A methionine on a loop, flanked by a tyrosine and lying close to a glutamate-rich helix, is the landmark of this binding site. The target is a bacterial phosphotyrosine protein phosphatase I domain-containing protein, and the binder is a 116-residue nanobody. All structures and effects on binding described here are computed predictions, not laboratory measurements.

Target sequence: MNSLFICSRNQWRSPTAERVFAVGYGISTRSAGTSKHAKHRISAKDIAWADMIFVMEQKHKQNIKEKFPNQLQHKKVMVLDIPDDYHYMDEELIEILTEAMQPYLP

Starting nanobody: QLQLVESGGGLVQAGGSMRLSCAASGTIANNLVGWHRQAPGKQRELVAKILGDLTIYDDSVKGRFTISRDNTKNTVYLQMNSLKVEDTAVYYCAALVLPPGVKKYWGQGTQVTVSS

The two are predicted to dock like this:
Amino acid sequence: MNSLFICSRNQWRSPTAERVFAVGYGISTRSAGTSKHAKHRISAKDIAWADMIFVMEQKHKQNIKEKFPNQLQHKKVMVLDIPDDYHYMDEELIEILTEAMQPYLP
Amino acid sequence: QLQLVESGGGLVQAGGSMRLSCAASGTIANNLVGWHRQAPGKQRELVAKILGDLTIYDDSVKGRFTISRDNTKNTVYLQMNSLKVEDTAVYYCAALVLPPGVKKYWGQGTQVTVSS
């Protein structure tokens, strides 16, 4: 399962999810951001690669659906509802991400 | 239930080196493992953590301390160089185990005393 994690700047939430679920659960992961200032801005190539797309907030889902309507036509976009209150690899962030991902983890 | 046992602490002169070990009773390959320390009268603080090839250090120890692991021995190490009196603390190993839930396990701690 190819999982794409999306937040705004691709600094904290989505890179934490990318690392934790790749190393801890052995799934294939990428991360990207919706902001033009993101470390890695989301691309059509990332969307094509993904089997499932996980965004941290509803606004991220709206953003990518506006930017990539054709590429997302047959893709599931799941909203995890993870607030922008955490730094990279914070243990509390790992806990709430893991809880939100339980239905999708092997 | 995962058990963690720290070792390698003791007395060392300032400027010296020491290596701490954290032996786990089970596999740690997919766990976020870290070293924390607590000085007298202070809160426990993160020193370093490791997950896969990722290492993260507190700024106060960057360049002096190195965290590493040996998955065949289920052991995490903290190499401490250029030790300072302010590094004096009880050092704790902790592991955050992910599947099926998120659980955190702590060792009993090992005392590190740096003398001037």
């Amino acid at each position: 399962m190819n999982s794409l994690f999306i937040c705004s700047r691709n600094q904290w939430r989505s890179p934490t999810a990318e690392r934790v679920f790749a190393v801890g659960y052995g799934i294939s992961t990428r991360s990207a951001g919706t902001s033009k200032h993101a470390k890695h801005r989301i691309s059509a190539k990332d969307i094509a690669w993904a089997d499932m797309i996980f965004v941290m907030e509803q606004k991220h889902k709206q953003n990518i659906k506006e930017k990539f309507p054709n590429q997302l036509q047959h893709k599931k976009v799941m909203v995890l509802d993870i607030p922008d209150d955490y730094h990279y690899m914070d243990e509390e962030l790992i806990e709430i991400l893991t809880e939100a991902m339980q239905p999708y983890l092997p | 239930q995962l058990q963690l046992v720290e070792s390698g602490g003791g007395l060392v002169q300032a400027g010296g080196s020491m290596r701490l070990s954290c032996a786990a009773s089970g596999t740690i390959a997919n766990n976020l493992v870290g070293w924390h320390r607590q000085a007298p009268g202070k809160q426990r603080e993160l020193v370093a953590k490791i997950l896969g090839d990722l290492t993260i250090y507190d700024d106060s120890v960057k360049g002096r301390f190195t965290i590493s692991r040996d998955n065949t021995k289920n052991t995490v190490y903290l190499q401490m160089n250029s030790l300072k009196v302010e590094d004096t603390a009880v050092y704790y190993c902790a592991a955050l185990v992910l599947p099926p839930g998120v659980k955190k396990y702590w060792g009993q701690g090992t005392q590190v005393t740096v003398s001037s």

Numbering runs sequentially along each chain, without an antibody scheme. Initially, the binder's CDR2 meets the target's Tyr88 and Met89 and a helix bearing Arg19, Val20 and Val23. CDR3 reaches from target Gly24 and Tyr25 to the acidic helix carrying Glu91, Glu95 and Glu99. Each candidate makes swaps in the best nanobody so far, called the reference, and is compared with it.

## Candidate 1

G52P is predicted to weaken binding greatly. Gly52 in CDR2 only grazes target Val23, and the proline variant cannot be placed reliably. The loop may need a backbone shape that glycine allows.

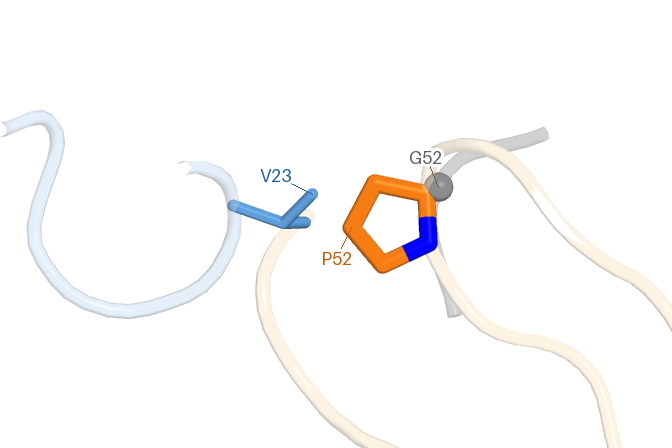
G52P near target Val23, overlaid on the earlier pose, with the old side chain gray, the new one orange and target residues blue. The close-ups each come from a single predicted structure, whose polar contacts are dashed; a bond that most other predictions lack is treated as absent in the text.

## Candidate 2

L54Q+L96R is predicted to be very harmful. Binder Leu54 rests against target Arg19, Tyr88 and Met89, and binder Leu96 against target Glu91 and Ile94. With polar replacements, no convincing complex forms, perhaps because either position needs nonpolar surface.

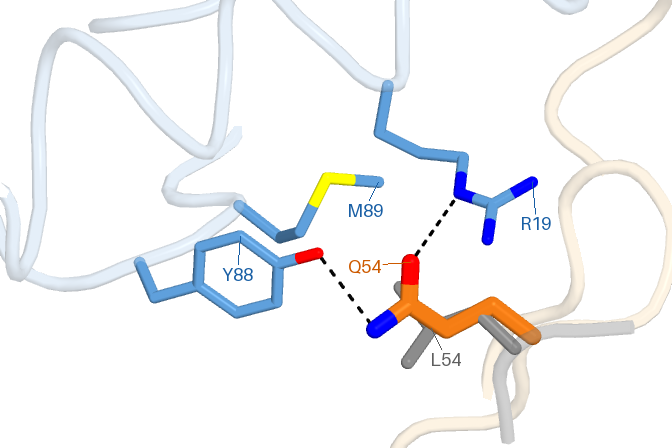
L54Q beside target Arg19, Tyr88 and Met89.

## Candidate 3

V102P is predicted to strengthen binding, and this candidate becomes the reference. Like valine, the CDR3 proline lies against target Glu95 and Thr98. Since the partners are unchanged, the gain may come from its ring holding the loop in a suitable shape.

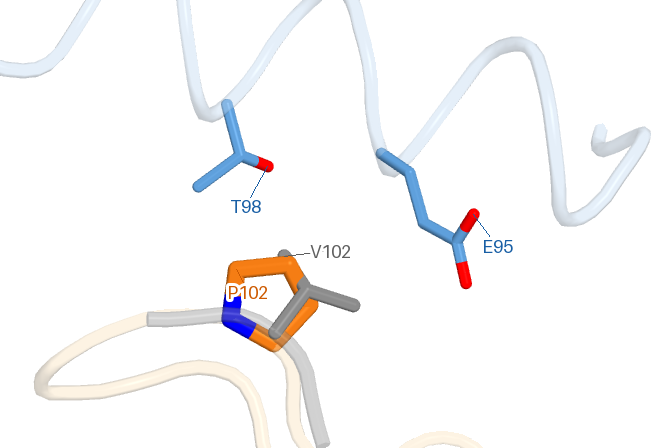
V102P with target Glu95 and Thr98.

## Candidate 4

With N30K+P99S+K104R, the nanobody is predicted to bind more tightly, and all three swaps carry forward. Binder Lys104 forms a salt bridge with target Glu91, whereas arginine's broad charged group also reaches Glu95. Binder Lys49 gains a bridge to Glu91 too.

Binder position 30 still meets target Gly24, while Ser99 keeps target Tyr25 but leaves Gly24, and binder Leu98 stops packing against Tyr25. Better charge pairing is a plausible cause, though no swap is isolated.

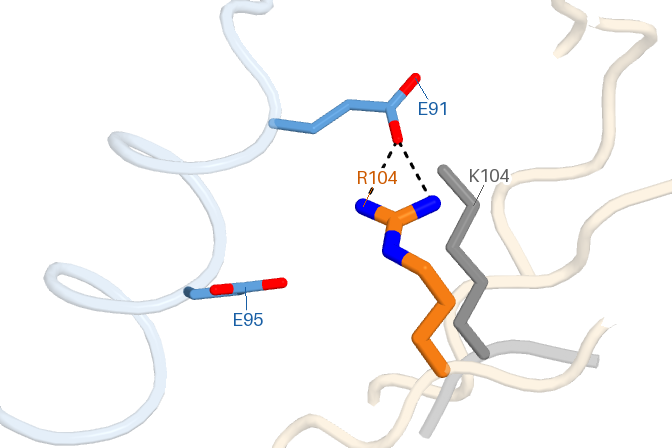
K104R with target Glu91 and Glu95.

## Candidate 5

L54Y+I56E is predicted to be beneficial, so both swaps join the reference. Tyrosine retains leucine's contacts with target Arg19, Tyr88 and Met89, and binder Leu51 now reaches Arg19. Binder Glu56 only brushes the loop where isoleucine lay against Met89. The aromatic ring may suit this patch, but its contribution cannot be separated from the glutamate's.

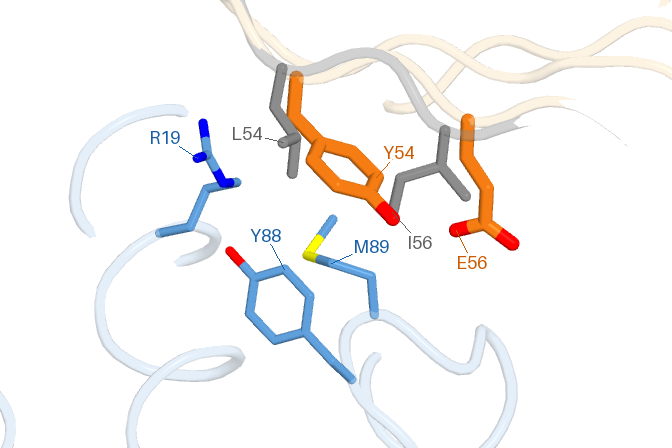
L54Y+I56E beside target Arg19, Tyr88 and Met89.

## Candidate 6

K30F+S99I+P102T is predicted to weaken binding sharply. Binder positions 30 and 99 keep their partners, but Thr102 lacks the contact that proline now has with target Glu99. Binder Leu98 leaves target Val20 and Gly24, and binder Gly101 loses its backbone hydrogen bond to target Gln102, suggesting that CDR3 shifts.

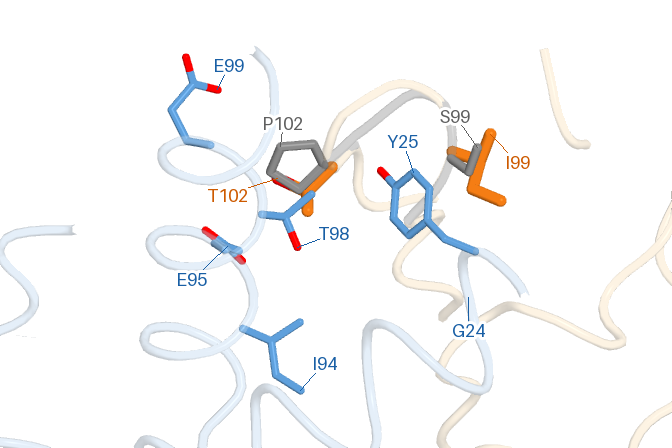
S99I+P102T near target Tyr25, Glu95, Thr98 and Glu99.

## Candidate 7

S99Y+G101F+P102R is predicted to be strongly deleterious. Binder Tyr99 stays on target Tyr25, but Phe101 loses glycine's bond to target Gln102 and finds no lasting partner. Binder Arg102 gives up target Glu99 and gains no salt bridge. A positive charge near acids does not guarantee pairing.

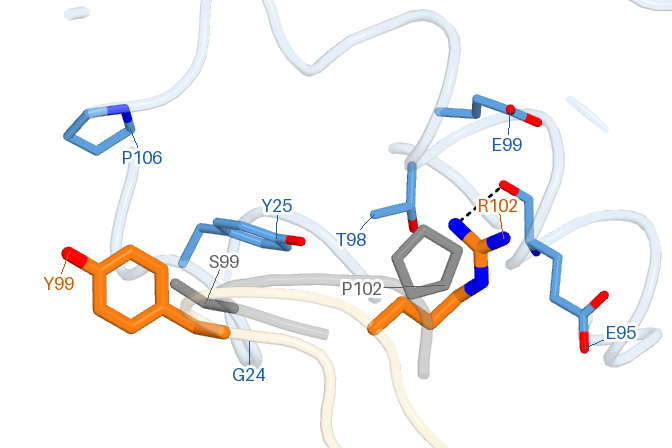
S99Y+P102R near target Tyr25, Glu95, Thr98 and Glu99.

## Candidate 8

The L32S+Y54I variant is predicted to bind much more weakly. Ser32 in CDR1 exchanges packing against target Glu91 for a hydrogen bond, and binder Ile54 misses target Tyr88. Binder Leu51 and Leu98 also shed contacts, so lost packing probably outweighs the new bond.

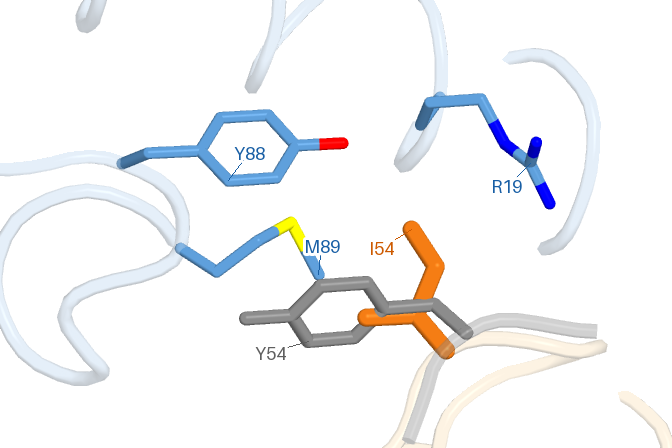
Y54I with target Arg19, Tyr88 and Met89.

## Candidate 9

K30T is predicted to be neutral, and the reference keeps lysine. Either side chain lies against target Gly24, which suggests that this CDR1 contact needs neither lysine's length nor its charge.

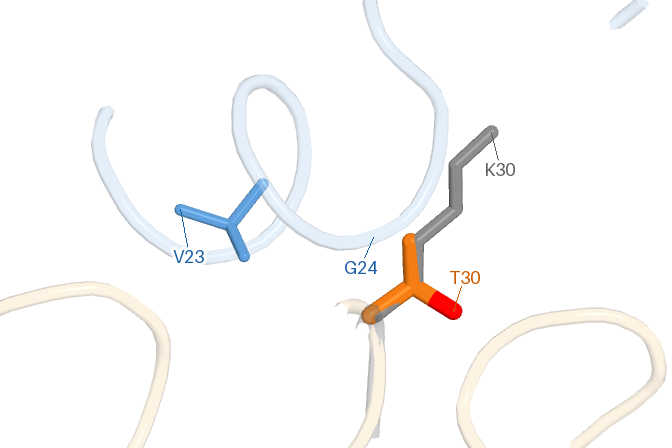
K30T beside target Val23 and Gly24.

## Candidate 10

L32K+P102N+R104K is predicted to be very harmful. The replaced residues all touch the target's acidic helix, and the variant has no dependable pose to explain the loss. Adding positive charge here is apparently not enough.

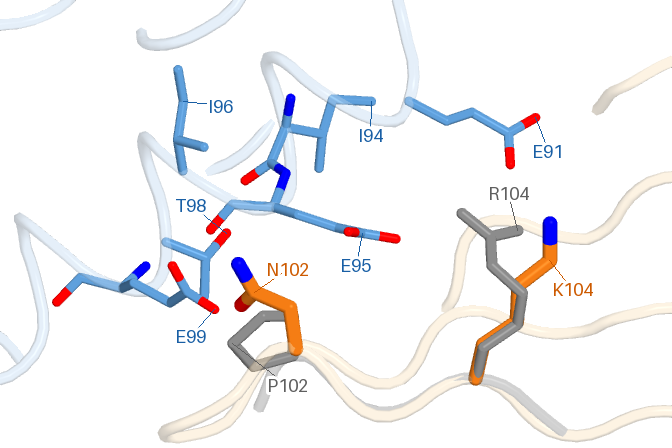
P102N+R104K overlaid on the earlier pose, near target Glu91, Glu95 and Glu99.

## Candidate 11

Y54D+S99Q+R104H is predicted to weaken binding greatly. Binder Asp54 gains a salt bridge to target Arg19 and a hydrogen bond to Tyr88, but leaves Met89. Binder Gln99 keeps target Tyr25, while His104 hydrogen-bonds to target Glu95 without arginine's salt bridges. The new polar contacts seem a poor exchange.

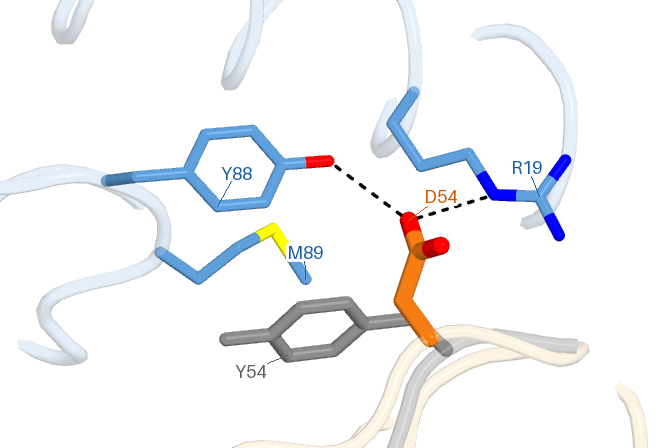
Y54D with target Arg19, Tyr88 and Met89.

## Candidate 12

S99E+P102E is predicted to be deleterious. Binder Glu99 only skims target Tyr25, where serine sat closely, and binder Glu102 brings negative charge next to target Glu95. Repulsion and the loss of proline's rigidity may both contribute.

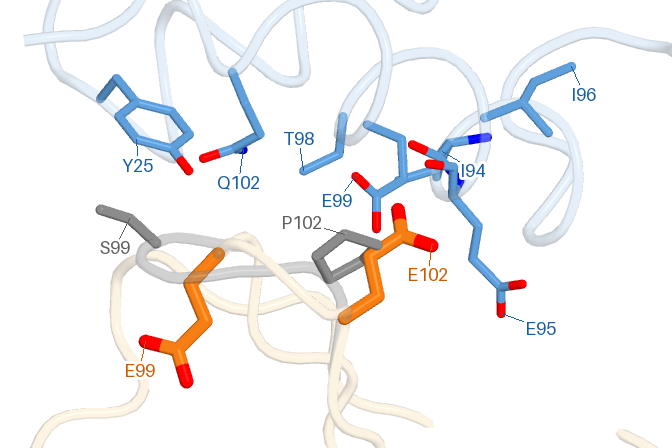
S99E+P102E near target Tyr25, Glu95, Thr98 and Gln102.

## Candidate 13

With Y54F+L98F+P102V, the nanobody is predicted to bind more weakly. Binder Phe54 keeps tyrosine's partners, and Phe98 trades target Gly24 for packing against Tyr25 and Ile94. Binder Val102 loses target Glu99 and undoes the earlier proline swap, which may explain part of the decline.

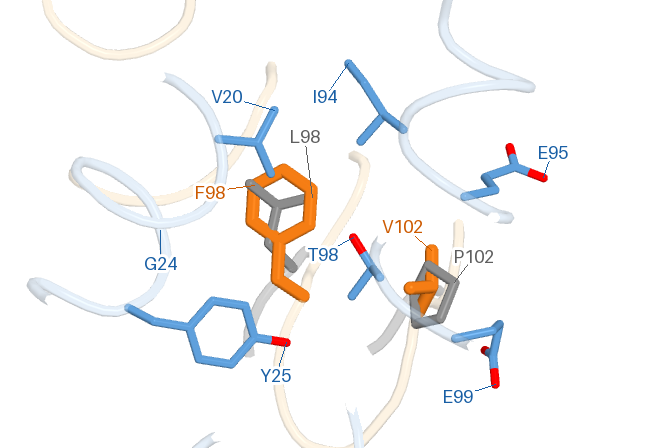
L98F+P102V near target Val20, Tyr25, Ile94 and Glu99.

## Candidate 14

Y54D+E56F is predicted to be harmful. Aspartate again pairs with target Arg19 but leaves Tyr88 and Met89, which binder Phe56 now covers. Binder Leu51 also loses Arg19. A ring at position 56 apparently does not fully replace one at 54.

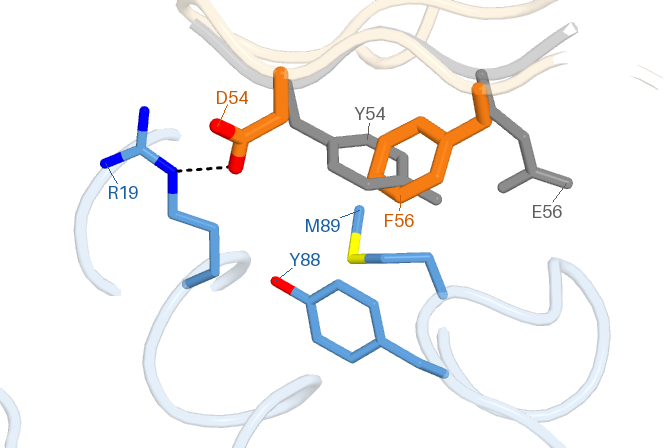
Y54D+E56F beside target Arg19, Tyr88 and Met89.

## Candidate 15

D53R+L96M+R104S is predicted to weaken binding severely, and its placement is uncertain. In the reference, binder Asp53 grazes target Arg19, and Leu96 rests on target Ile94 and Glu95. Putting a positive charge near Arg19 and removing binder Arg104's salt bridges are both plausible costs.

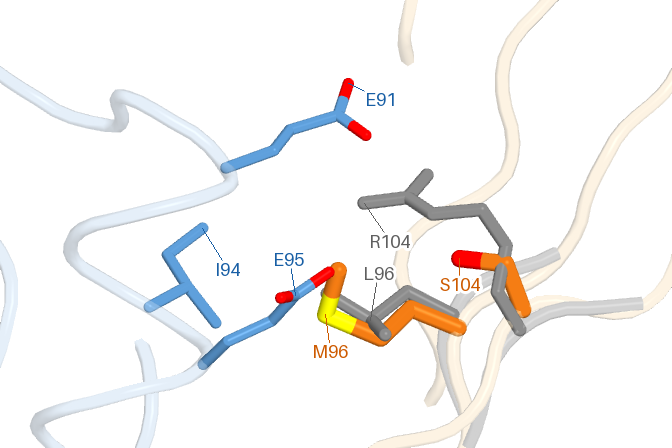
L96M+R104S overlaid on the earlier pose, with target Glu91, Ile94 and Glu95.

## Candidate 16

L32N+L98W is predicted to be strongly deleterious. Binder Asn32 replaces packing against target Glu91 with a hydrogen bond. Binder Trp98 reaches target Thr98, but its backbone hydrogen bond moves from target Tyr25 to Gln102. Binder Leu51, Leu96 and Ser99 lose contacts, as though the bulky ring displaces the nanobody.

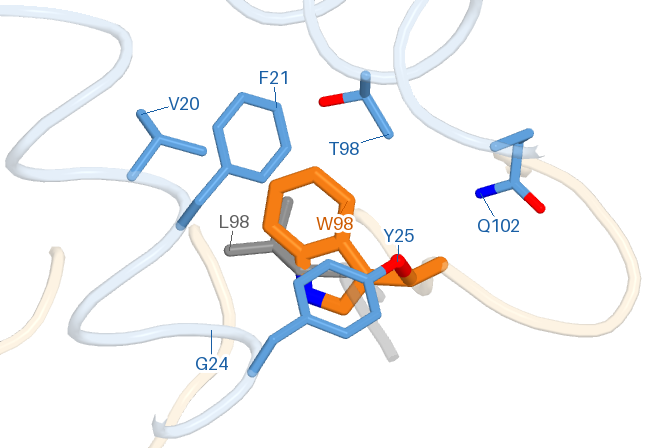
L98W near target Val20, Tyr25, Thr98 and Gln102, with the old binder overlaid on the new pose.

## Candidate 17

The Y54F+G101S variant is predicted to bind far more weakly. Phenylalanine keeps tyrosine's contacts, but serine loses glycine's backbone bond to target Gln102, which binder Pro100 takes over. Binder Leu98 leaves target Val20 and Gly24. CDR3 may be rearranging, although the missing tyrosine hydroxyl could also matter.

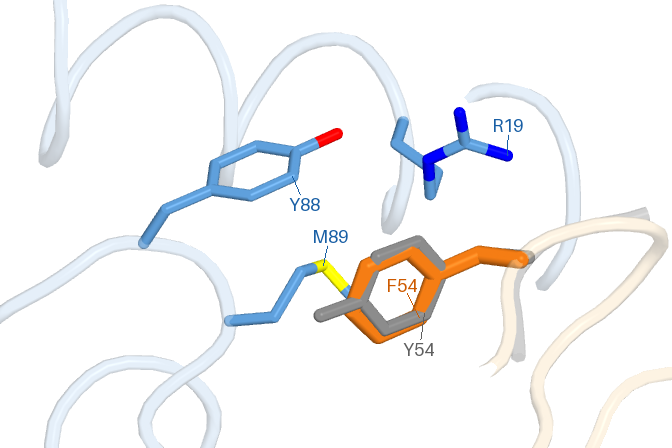
Y54F with target Arg19, Tyr88 and Met89.

## Candidate 18

G52V+G101L+R104L is predicted to be very harmful. Valine sits more closely against target Val23, but binder Leu101 loses the bond to target Gln102. Binder Leu104 touches target Glu91 without pairing charges, and binder Lys49 loses its salt bridge too. The added packing probably cannot repay these losses.

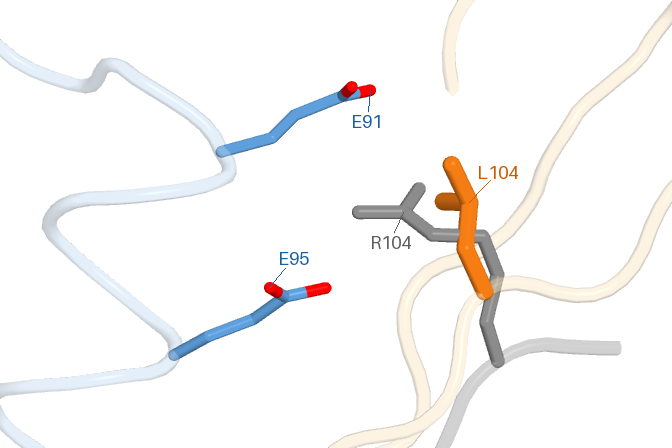
R104L with target Glu91 and Glu95.

## Candidate 19

Y54R is predicted to weaken binding greatly. Tyrosine lies against target Arg19, Tyr88 and Met89, whereas the arginine variant finds no reliable position. Lost ring packing and repulsion from Arg19 are likely causes.

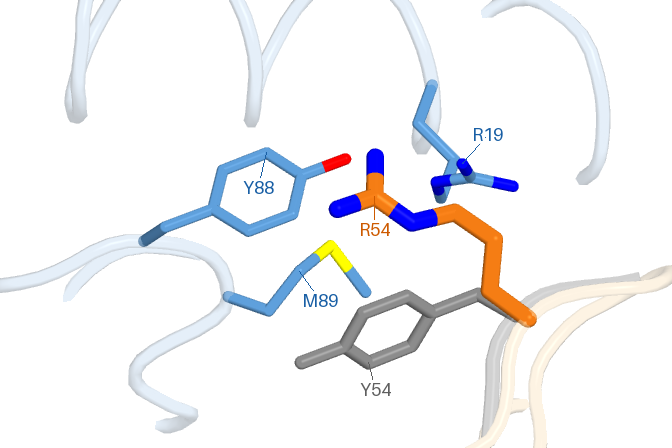
Y54R overlaid on the earlier pose, beside target Arg19, Tyr88 and Met89.

## What the predictions favor

The best design is candidate 5, which carries N30K+L54Y+I56E+P99S+V102P+K104R. It is predicted to bind much more tightly than the starting nanobody, through a confidently modelled interface.

Final sequence: QLQLVESGGGLVQAGGSMRLSCAASGTIAKNLVGWHRQAPGKQRELVAKILGDYTEYDDSVKGRFTISRDNTKNTVYLQMNSLKVEDTAVYYCAALVLSPGPKRYWGQGTQVTVSS

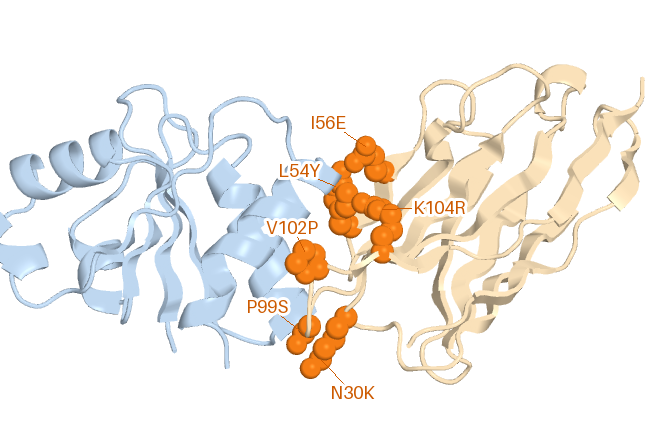
The final complex, with the target pale blue, the binder pale orange and side chains that differ from the start as orange spheres.

In CDR2, the predictions favor uncharged packing against target Arg19, Tyr88 and Met89, supplied by binder Tyr54 with Leu51 alongside. Binder Lys49 links the backbone of target Met89 to Glu91. Along the acidic helix, they favor binder Arg104 for salt bridges, leucines at 32 and 96 for packing, and Pro102, the only swap shown to help on its own. Binder Leu98 and Gly101 hold CDR3 through backbone hydrogen bonds to target Tyr25 and Gln102, while position 30 accepts lysine or threonine.

The predictions disfavor arginine at binder position 54. Less certainly, because these swaps come only in combinations, they also argue against aspartate at 54, acid at 102, large rings at 98, and replacing Gly101 or Arg104.